# Mutations in a minibinder against a DNA ligase D 3'-phosphoesterase domain

The target is a DNA ligase D 3'-phosphoesterase domain-containing protein from the Terrabacteria group.

Target sequence: MAQRFVVQVHDATRLHFDVRIESGGVLRSWAVPKGPSMDPGVRRLAVQVDDHDLAAGEFEGVHQGRRRGTGAVIIWDEGTADVVRDEPDRLSIVLDGHKLAGRFELVRTGGTQWILVKGADDHARRGSDVAHDQPASVRSGRTWQEVAALEQPTR

Starting binder: METIREVLDRFDRRGSFPFYTPEELRRLYRRAARIDRDFIERILRRYPGASSFDIIFDLADYYDDDELILLKALIEEELRR

Folding the sequences together gives this model.
Amino acid sequence: MAQRFVVQVHDATRLHFDVRIESGGVLRSWAVPKGPSMDPGVRRLAVQVDDHDLAAGEFEGVHQGRRRGTGAVIIWDEGTADVVRDEPDRLSIVLDGHKLAGRFELVRTGGTQWILVKGADDHARRGSDVAHDQPASVRSGRTWQEVAALEQPTR
Amino acid sequence: METIREVLDRFDRRGSFPFYTPEELRRLYRRAARIDRDFIERILRRYPGASSFDIIFDLADYYDDDELILLKALIEEELRR
């Protein structure tokens, strides 16, 4: 059964990507400092965080009331995730998004530490850096900087 | 006191580095040989009270992913003590 996935970019204390996979009425979530890659030779640190409600995955805008970072959030990618393997320490998925496509593996290495890797399939793009090269929201076409500027007071 | 090599041997036994070929693991361990307890302690002193999550996200621009994976594991080990 295909589930929803969403990847948000969040300018918080530090800029990071949040990779979220719908499961059982919640979004299972990992913070990925450098964002997902389409290059199978790249191993990304992914840190599991608390599950989020489904509404959190629809948010694009600025979180208020913070001193660090702008609080800007964009929906960097979204689509469906076909869960092929779901075990306590391993999640194997096939993504069908605007930026991410094909097989991905999340493997837990201890505590909240996981490693995120693109599978070597026809969607793989060796040498690419999609997180850096395609920074804009798939919904608005805005970068997180643009969202931050639009939602700040003009003075 | 446990050496960095002994910590890495334990991580290897637990499968902490999936998706690494044997050659990649050997390179990772050579990089790790330059990391000592003083280096980890200096990091922790720069980030008093911070979680490994906050530390690693702050360091992300300065290290490659293999280094970040290693550092997160080592920092967590040190914080556990």
């Amino acid at each position: 059964m295909a589930q929803r996935f969403v990847v948000q970019v969040h300018d918080a204390t530090r800029l990071h990507f949040d990779v979220r996979i719908e499961s059982g009425g919640v979004l299972r979530s990992w913070a990925v400092p450098k964002g997902p890659s389409m290059d199978p030779g790249v191993r990304r640190l992914a840190v599991q965080v608390d599950d989020h409600d489904l509404a959190a995955g629809e948010f694009e805008g600025v979180h208020q009331g913070r001193r660090r970072g702008t609080g800007a959030v964009i929906i960097w990618d979204e689509g469906t995730a076909d869960v092929v393997r779901d075990e306590p320490d391993r999640l194997s998925i096939v993504l069908d998004g605007h930026k991410l496509a094909g097989r991905f593996e999340l493997v837990r290495t201890g505590g909240t530490q996981w490693i995120l890797v693109k599978g070597a399939d026809d969607h793989a793009r060796r040498g690419s850096d999609v997180a850096h090269d395609q920074p804009a929201s798939v919904r608005s076409g805005r970068t997180w900087q643009e969202v931050a500027a639009l939602e700040q007071p003009t003075r | 006191m446990e050496t960095i090599r002994e910590v890495l041997d334990r991580f290897d036994r637990r499968g902490s580095f999936p998706f690494y070929t044997p050659e990649e693991l050997r390179r990772l361990y050579r990089r790790a040989a330059r990391i000592d307890r003083d280096f980890i302690e200096r990091i922790l002193r720069r980030y008093p009270g911070a979680s490994s999550f906050d530390i690693i996200f702050d360091l992300a621009d300065y290290y490659d992913d293999d280094e970040l994976i290693l550092l997160k594991a080592l920092i967590e080990e040190e914080l556990r003590r």

All structures and binding effects described here are computed predictions, not measurements.

## F53L

F53L is predicted to be neutral. Binder F53, in helix 4, rests against A31 and V47 on the target's strands, and leucine keeps both contacts. A smaller hydrophobic side chain seems sufficient here. The starting binder remains the parent.

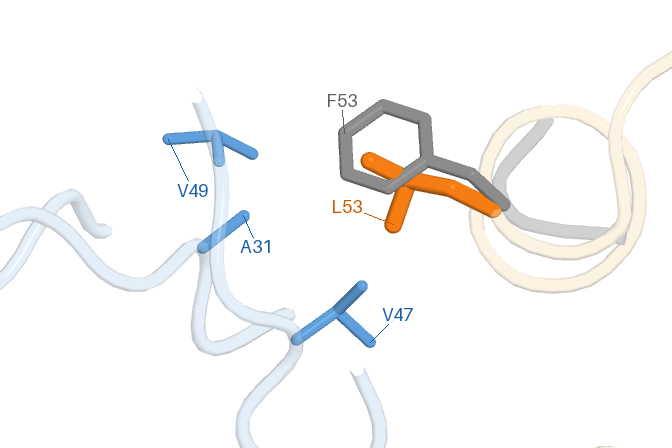
F53L beside target A31, V47 and V49, with the old side chain gray, the new one orange and target residues blue. These views use one predicted model apiece and draw its polar contacts as dashes; only those that persist from model to model count as bonds in the text.

## D65Y

Computed binding goes down sharply with D65Y. In the parent, D65 of helix 5 forms salt bridges with target K34 and R44 and lies against R43 and R44. The mutant has no reliable pose, so its contacts are unknown, but a bulky, uncharged ring probably suits this basic patch poorly.

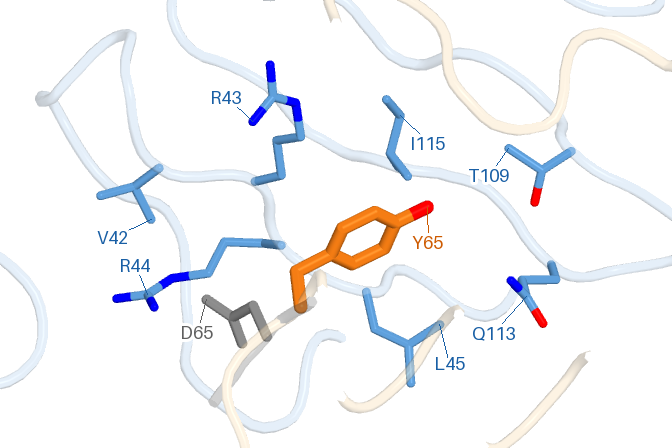
D65Y with target R43, R44, L45 and nearby residues.

## S16T + Y20Q

This design ranks worse. Binder S16 only grazes target T109 and I115, and threonine makes no lasting contact. In the same loop, Y20 lies against target R43, whereas glutamine merely brushes target R90. Binder P18 also loses target V107, T109 and I115. The loop appears to be unseated, although either mutation could be responsible.

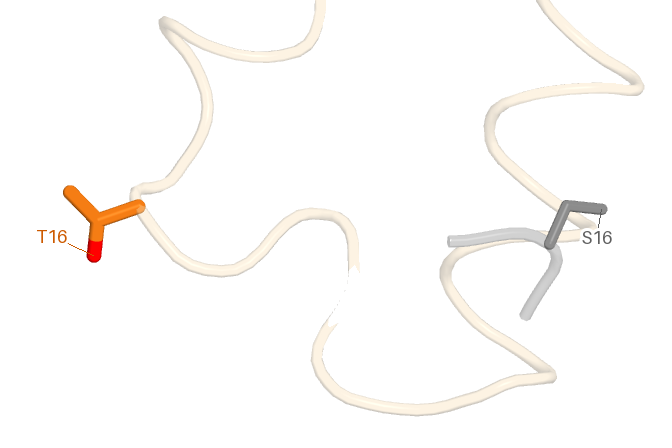
S16T, with the parent overlaid on the new pose and no target residue close enough to draw.

## E76L

E76L leaves computed binding about the same. This helix 5 position trades a glancing contact with target T112 for one with Q113. It is probably too peripheral for charge or hydrophobicity to matter much.

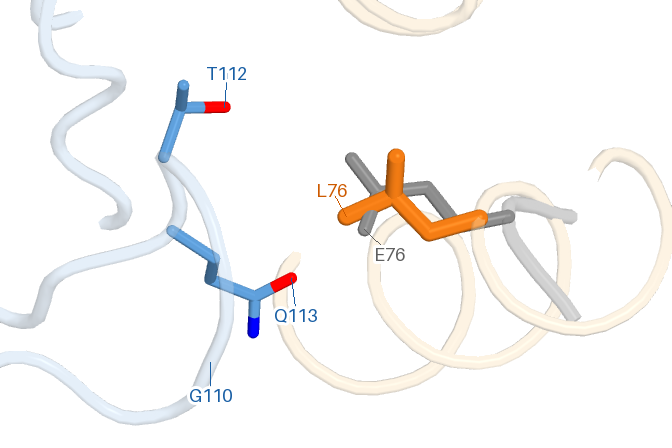
E76L near target G110, T112 and Q113.

## I35F

I35F is predicted to be strongly beneficial, and this design becomes the parent. Neither residue at this binder loop position makes steady contact with the target. Elsewhere, binder F53 gains a contact with target V49. The larger side chain may adjust the binder's own packing, but the contacts do not account for so large a gain.

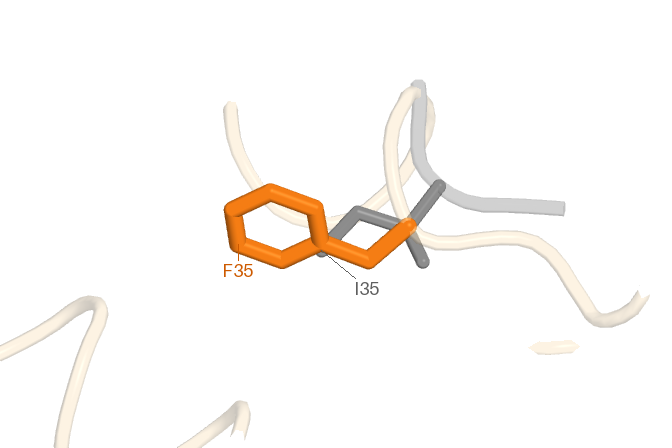
I35F, with no target residue close enough to draw.

## D58V

Computed binding goes down with D58V. The helix 4 aspartate forms a salt bridge with target R14, which valine can touch but cannot pair with. Binder F57 also loses target V47, and binder L68 loses target K34. The missing charge pair is a likely cause.

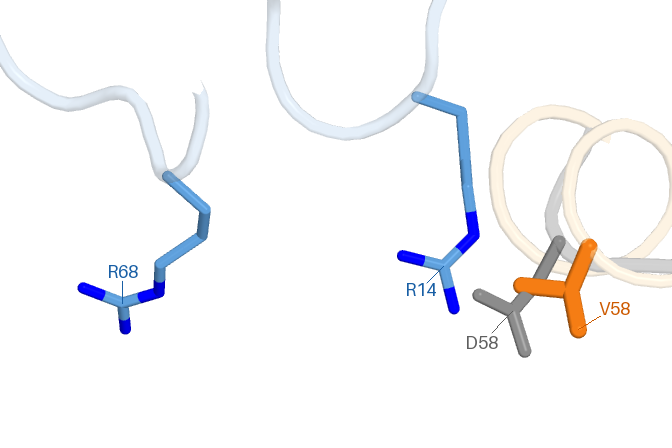
D58V with target R14 and R68.

## Y20F

Y20F ranks better and is carried forward. Both rings lie against target R43, as aromatic side chains often do with arginine. The hydroxyl appears unnecessary and may be costly to shield from water, but the unchanged contact does not settle why its removal helps.

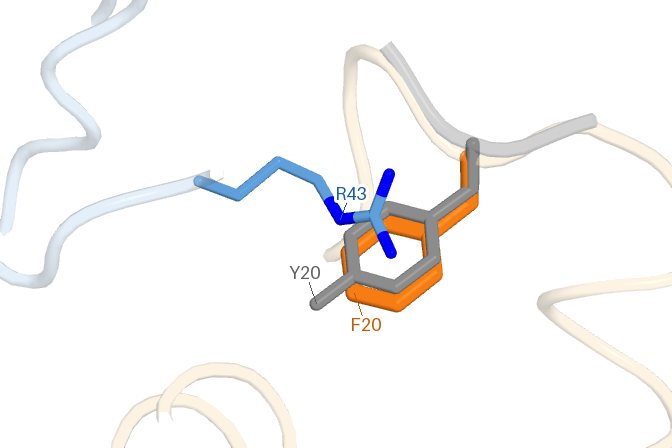
Y20F beside target R43.

## F20T + D65W

Together these mutations are predicted to be strongly deleterious. Binder T20 hardly reaches target R43, where the phenyl ring had rested. Binder W65 touches target R43 and I115 but gives up the aspartate's salt bridge with target R44 and its contact with K34. The bridge from binder D66 to target R43 also disappears.

New contacts from binder A60, L68 and I69 evidently do not compensate. The result agrees with D65Y, though the two mutations cannot be separated.

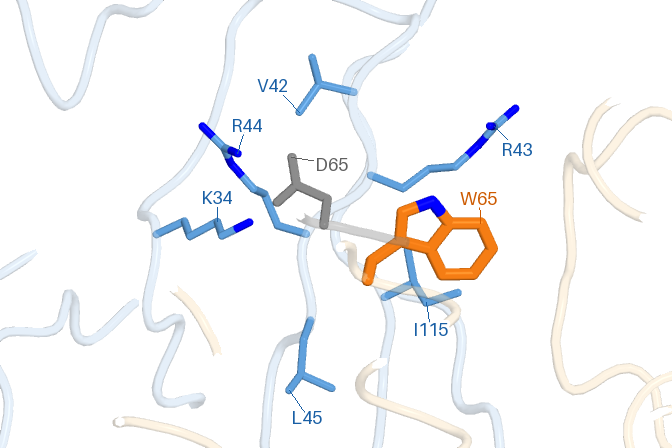
D65W with target K34, R43, R44, I115 and nearby residues.

## D66N

D66N ranks far worse. Asparagine preserves the shape of this helix 5 side chain, but the salt bridge with target R43 becomes a hydrogen bond. Around target K34, binder A60 loses a backbone hydrogen bond and binder D65 trades packing for a salt bridge. So large a penalty for so small a change suggests that the negative charge itself matters.

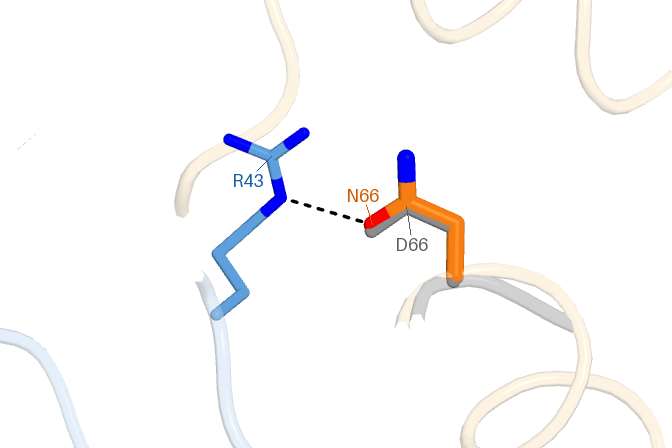
D66N beside target R43.

## F53L + A73I

This pair is predicted to be deleterious. Binder L53 keeps target A31 and V47 but loses V49, and binder F57 loses target V47. In helix 5, isoleucine at 73 only skims target Q113, as alanine did. Binder S16 gains a hydrogen bond to the target T109 backbone.

The earlier neutrality of F53L casts suspicion on A73I, but that parent lacked F35 and the contact with target V49, so the cause remains open.

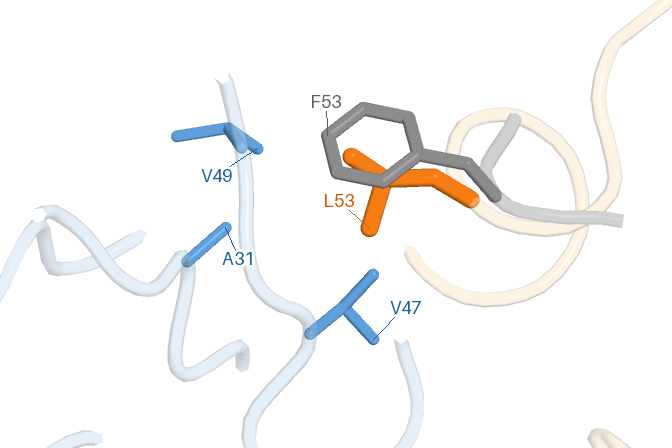
F53L, from F53L + A73I, with target A31, V47 and V49.

## Y29G

Y29G is predicted to be neutral and is not kept. Position 29, in helix 2, has no steady target contact in either form, and the only contact lost is between binder D65 and target K34. Glycine generally weakens helices, so this result should not be read as evidence of an equally stable fold.

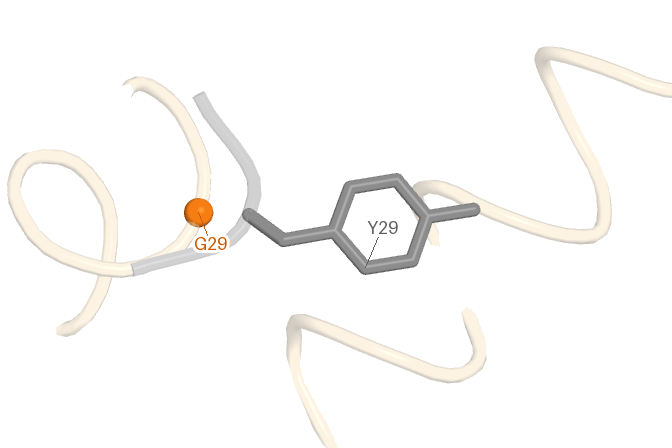
Y29G, with no target residue close enough to draw.

## F19Y

With F19Y, computed binding goes down steeply. Binder F19, in a loop, makes a backbone hydrogen bond to target R43 and sets its ring against R43, V107, I115 and V117. Tyrosine keeps all but I115, while binder A60 loses its backbone hydrogen bond to target K34. This largely hydrophobic site probably has little tolerance for an added hydroxyl.

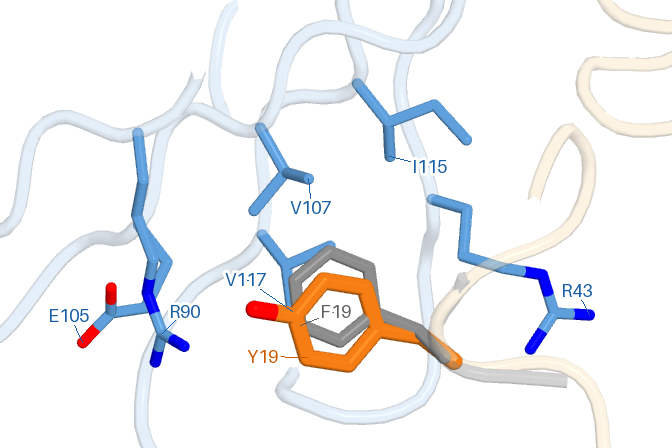
F19Y with target R43, V107, I115, V117 and nearby residues.

## F19G

F19G also ranks far worse. The backbone hydrogen bond to target R43 survives, but all the side-chain packing is gone, and binder P18 loses target I115. Binder D65 gains contacts with target K34 and R43, apparently to little effect. Together with F19Y, this suggests a site that needs filling with a nonpolar group of the right size.

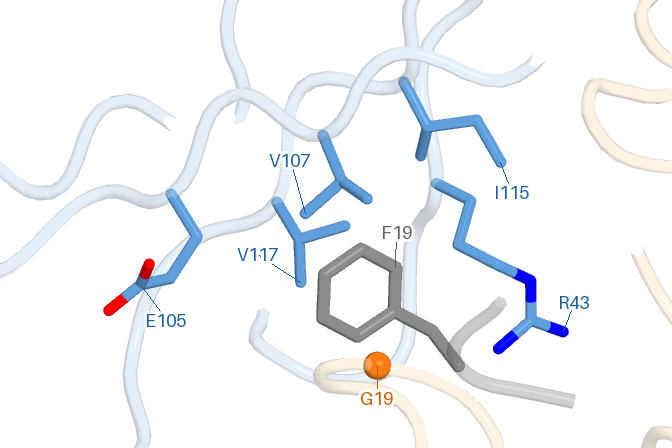
F19G with target R43, E105, V107, I115 and V117.

## E24R

The charge reversal E24R is predicted to be deleterious. The helix 2 glutamate forms a salt bridge with target R43. Arginine instead brings a positive charge next to it, while hydrogen bonding to the target G41 backbone. Binder D66 loses its own bridge to target R43, and binder F19 loses target I115. Repulsion and the lost charge pairs probably outweigh the new bond.

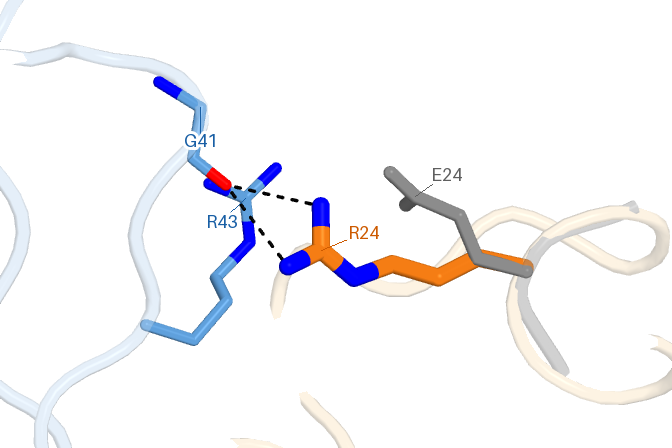
E24R with target G41 and R43.

## S16R + F53L

This design ranks about level with the parent, which is retained. Binder R16 improves on serine's marginal contacts by resting on target T109 and hydrogen bonding to its backbone, and binder A73 gains a backbone hydrogen bond to target Q113. However, binder L53 again loses target V49, and binder F57 loses target V47. The effects may cancel, or both may be small.

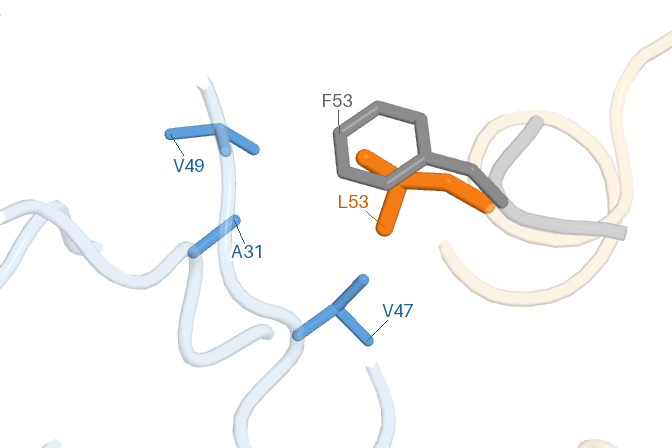
F53L, from S16R + F53L, with target A31, V47 and V49.

## F57L + K72Y

Computed binding goes up, and this design becomes the parent. In helix 4, L57 keeps target H16 and P33, releases A31 and V47, and picks up R14. In helix 5, Y72 retains lysine's contacts with target L45, V47 and Q113 and adds a hydrogen bond to T112. Binder D65 gains target R43, while binder F53 loses target V49.

Tyrosine may cover the hydrophobic strand surface better while removing a positive charge near a basic face. Neither mutation is tested alone, so the gain belongs to the pair.

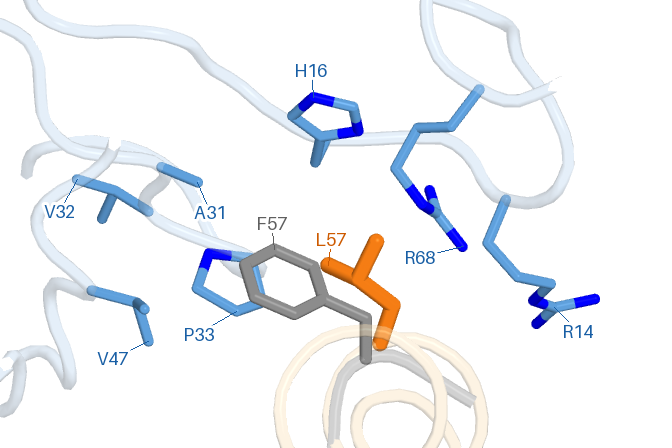
F57L with target R14, H16, A31, P33, V47 and nearby residues.

## R14E

Mutating the binder's R14 to glutamate is predicted to be strongly deleterious. This helix 1 position makes no steady target contact before or after. Yet binder P18 loses target V107, T109 and I115, while binder F11 comes to touch target T109. The arginine may help position the following loop, an indirect role that the contacts cannot confirm.

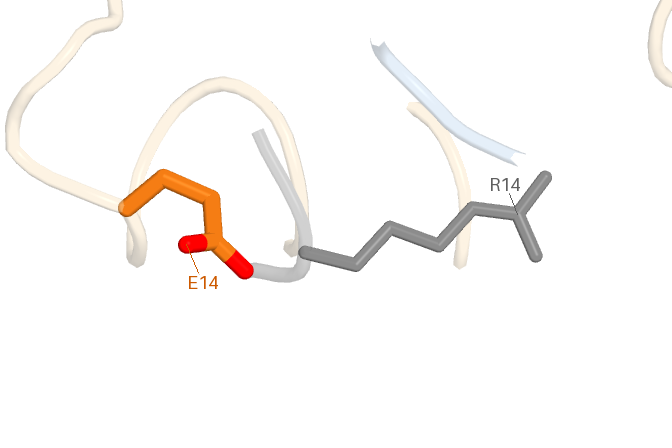
Binder R14E, with the parent overlaid on the new pose and no target residue close enough to draw.

## Y20F + I35F + F57L + K72Y

The best design carries these four mutations. It ranks far better than the starting binder, and its interface is predicted with confidence.

Final binder: METIREVLDRFDRRGSFPFFTPEELRRLYRRAARFDRDFIERILRRYPGASSFDIILDLADYYDDDELILLYALIEEELRR

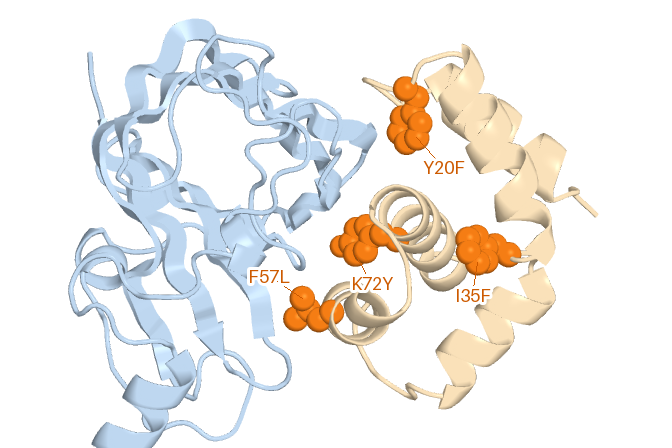
The final complex, with the target pale blue, the binder pale orange and side chains that differ from the start as orange spheres.

## What the predictions favor

The predictions favor acidic side chains facing the target's basic loops. Binder E24 and D66 pair with target R43, binder D65 with target R44, and binder D58 and D61 with target R14. Every design that removes one of these charges ranks worse, although D61 is untested.

On the target's strands, they favor well-fitted nonpolar groups. Binder F19, supported by P18, covers target V107, I115 and V117, and binder F20 lies against target R43. Phenylalanine outranks tyrosine at both 19 and 20. Binder F53, I56, I69 and Y72 cover the surface around target A31, L45 and V47, with leucine sometimes tolerated at 53. Binder L57 and Y72 are favored as a pair.

Away from the interface, the predictions favor F35 and R14 in the binder, so a residue without target contacts is not necessarily free to change. The changes to avoid are bulky aromatics at binder position 65, neutralized or reversed charges facing target R43, a hydroxyl or a cavity at binder position 19, and mutations that pull binder P18 off the target.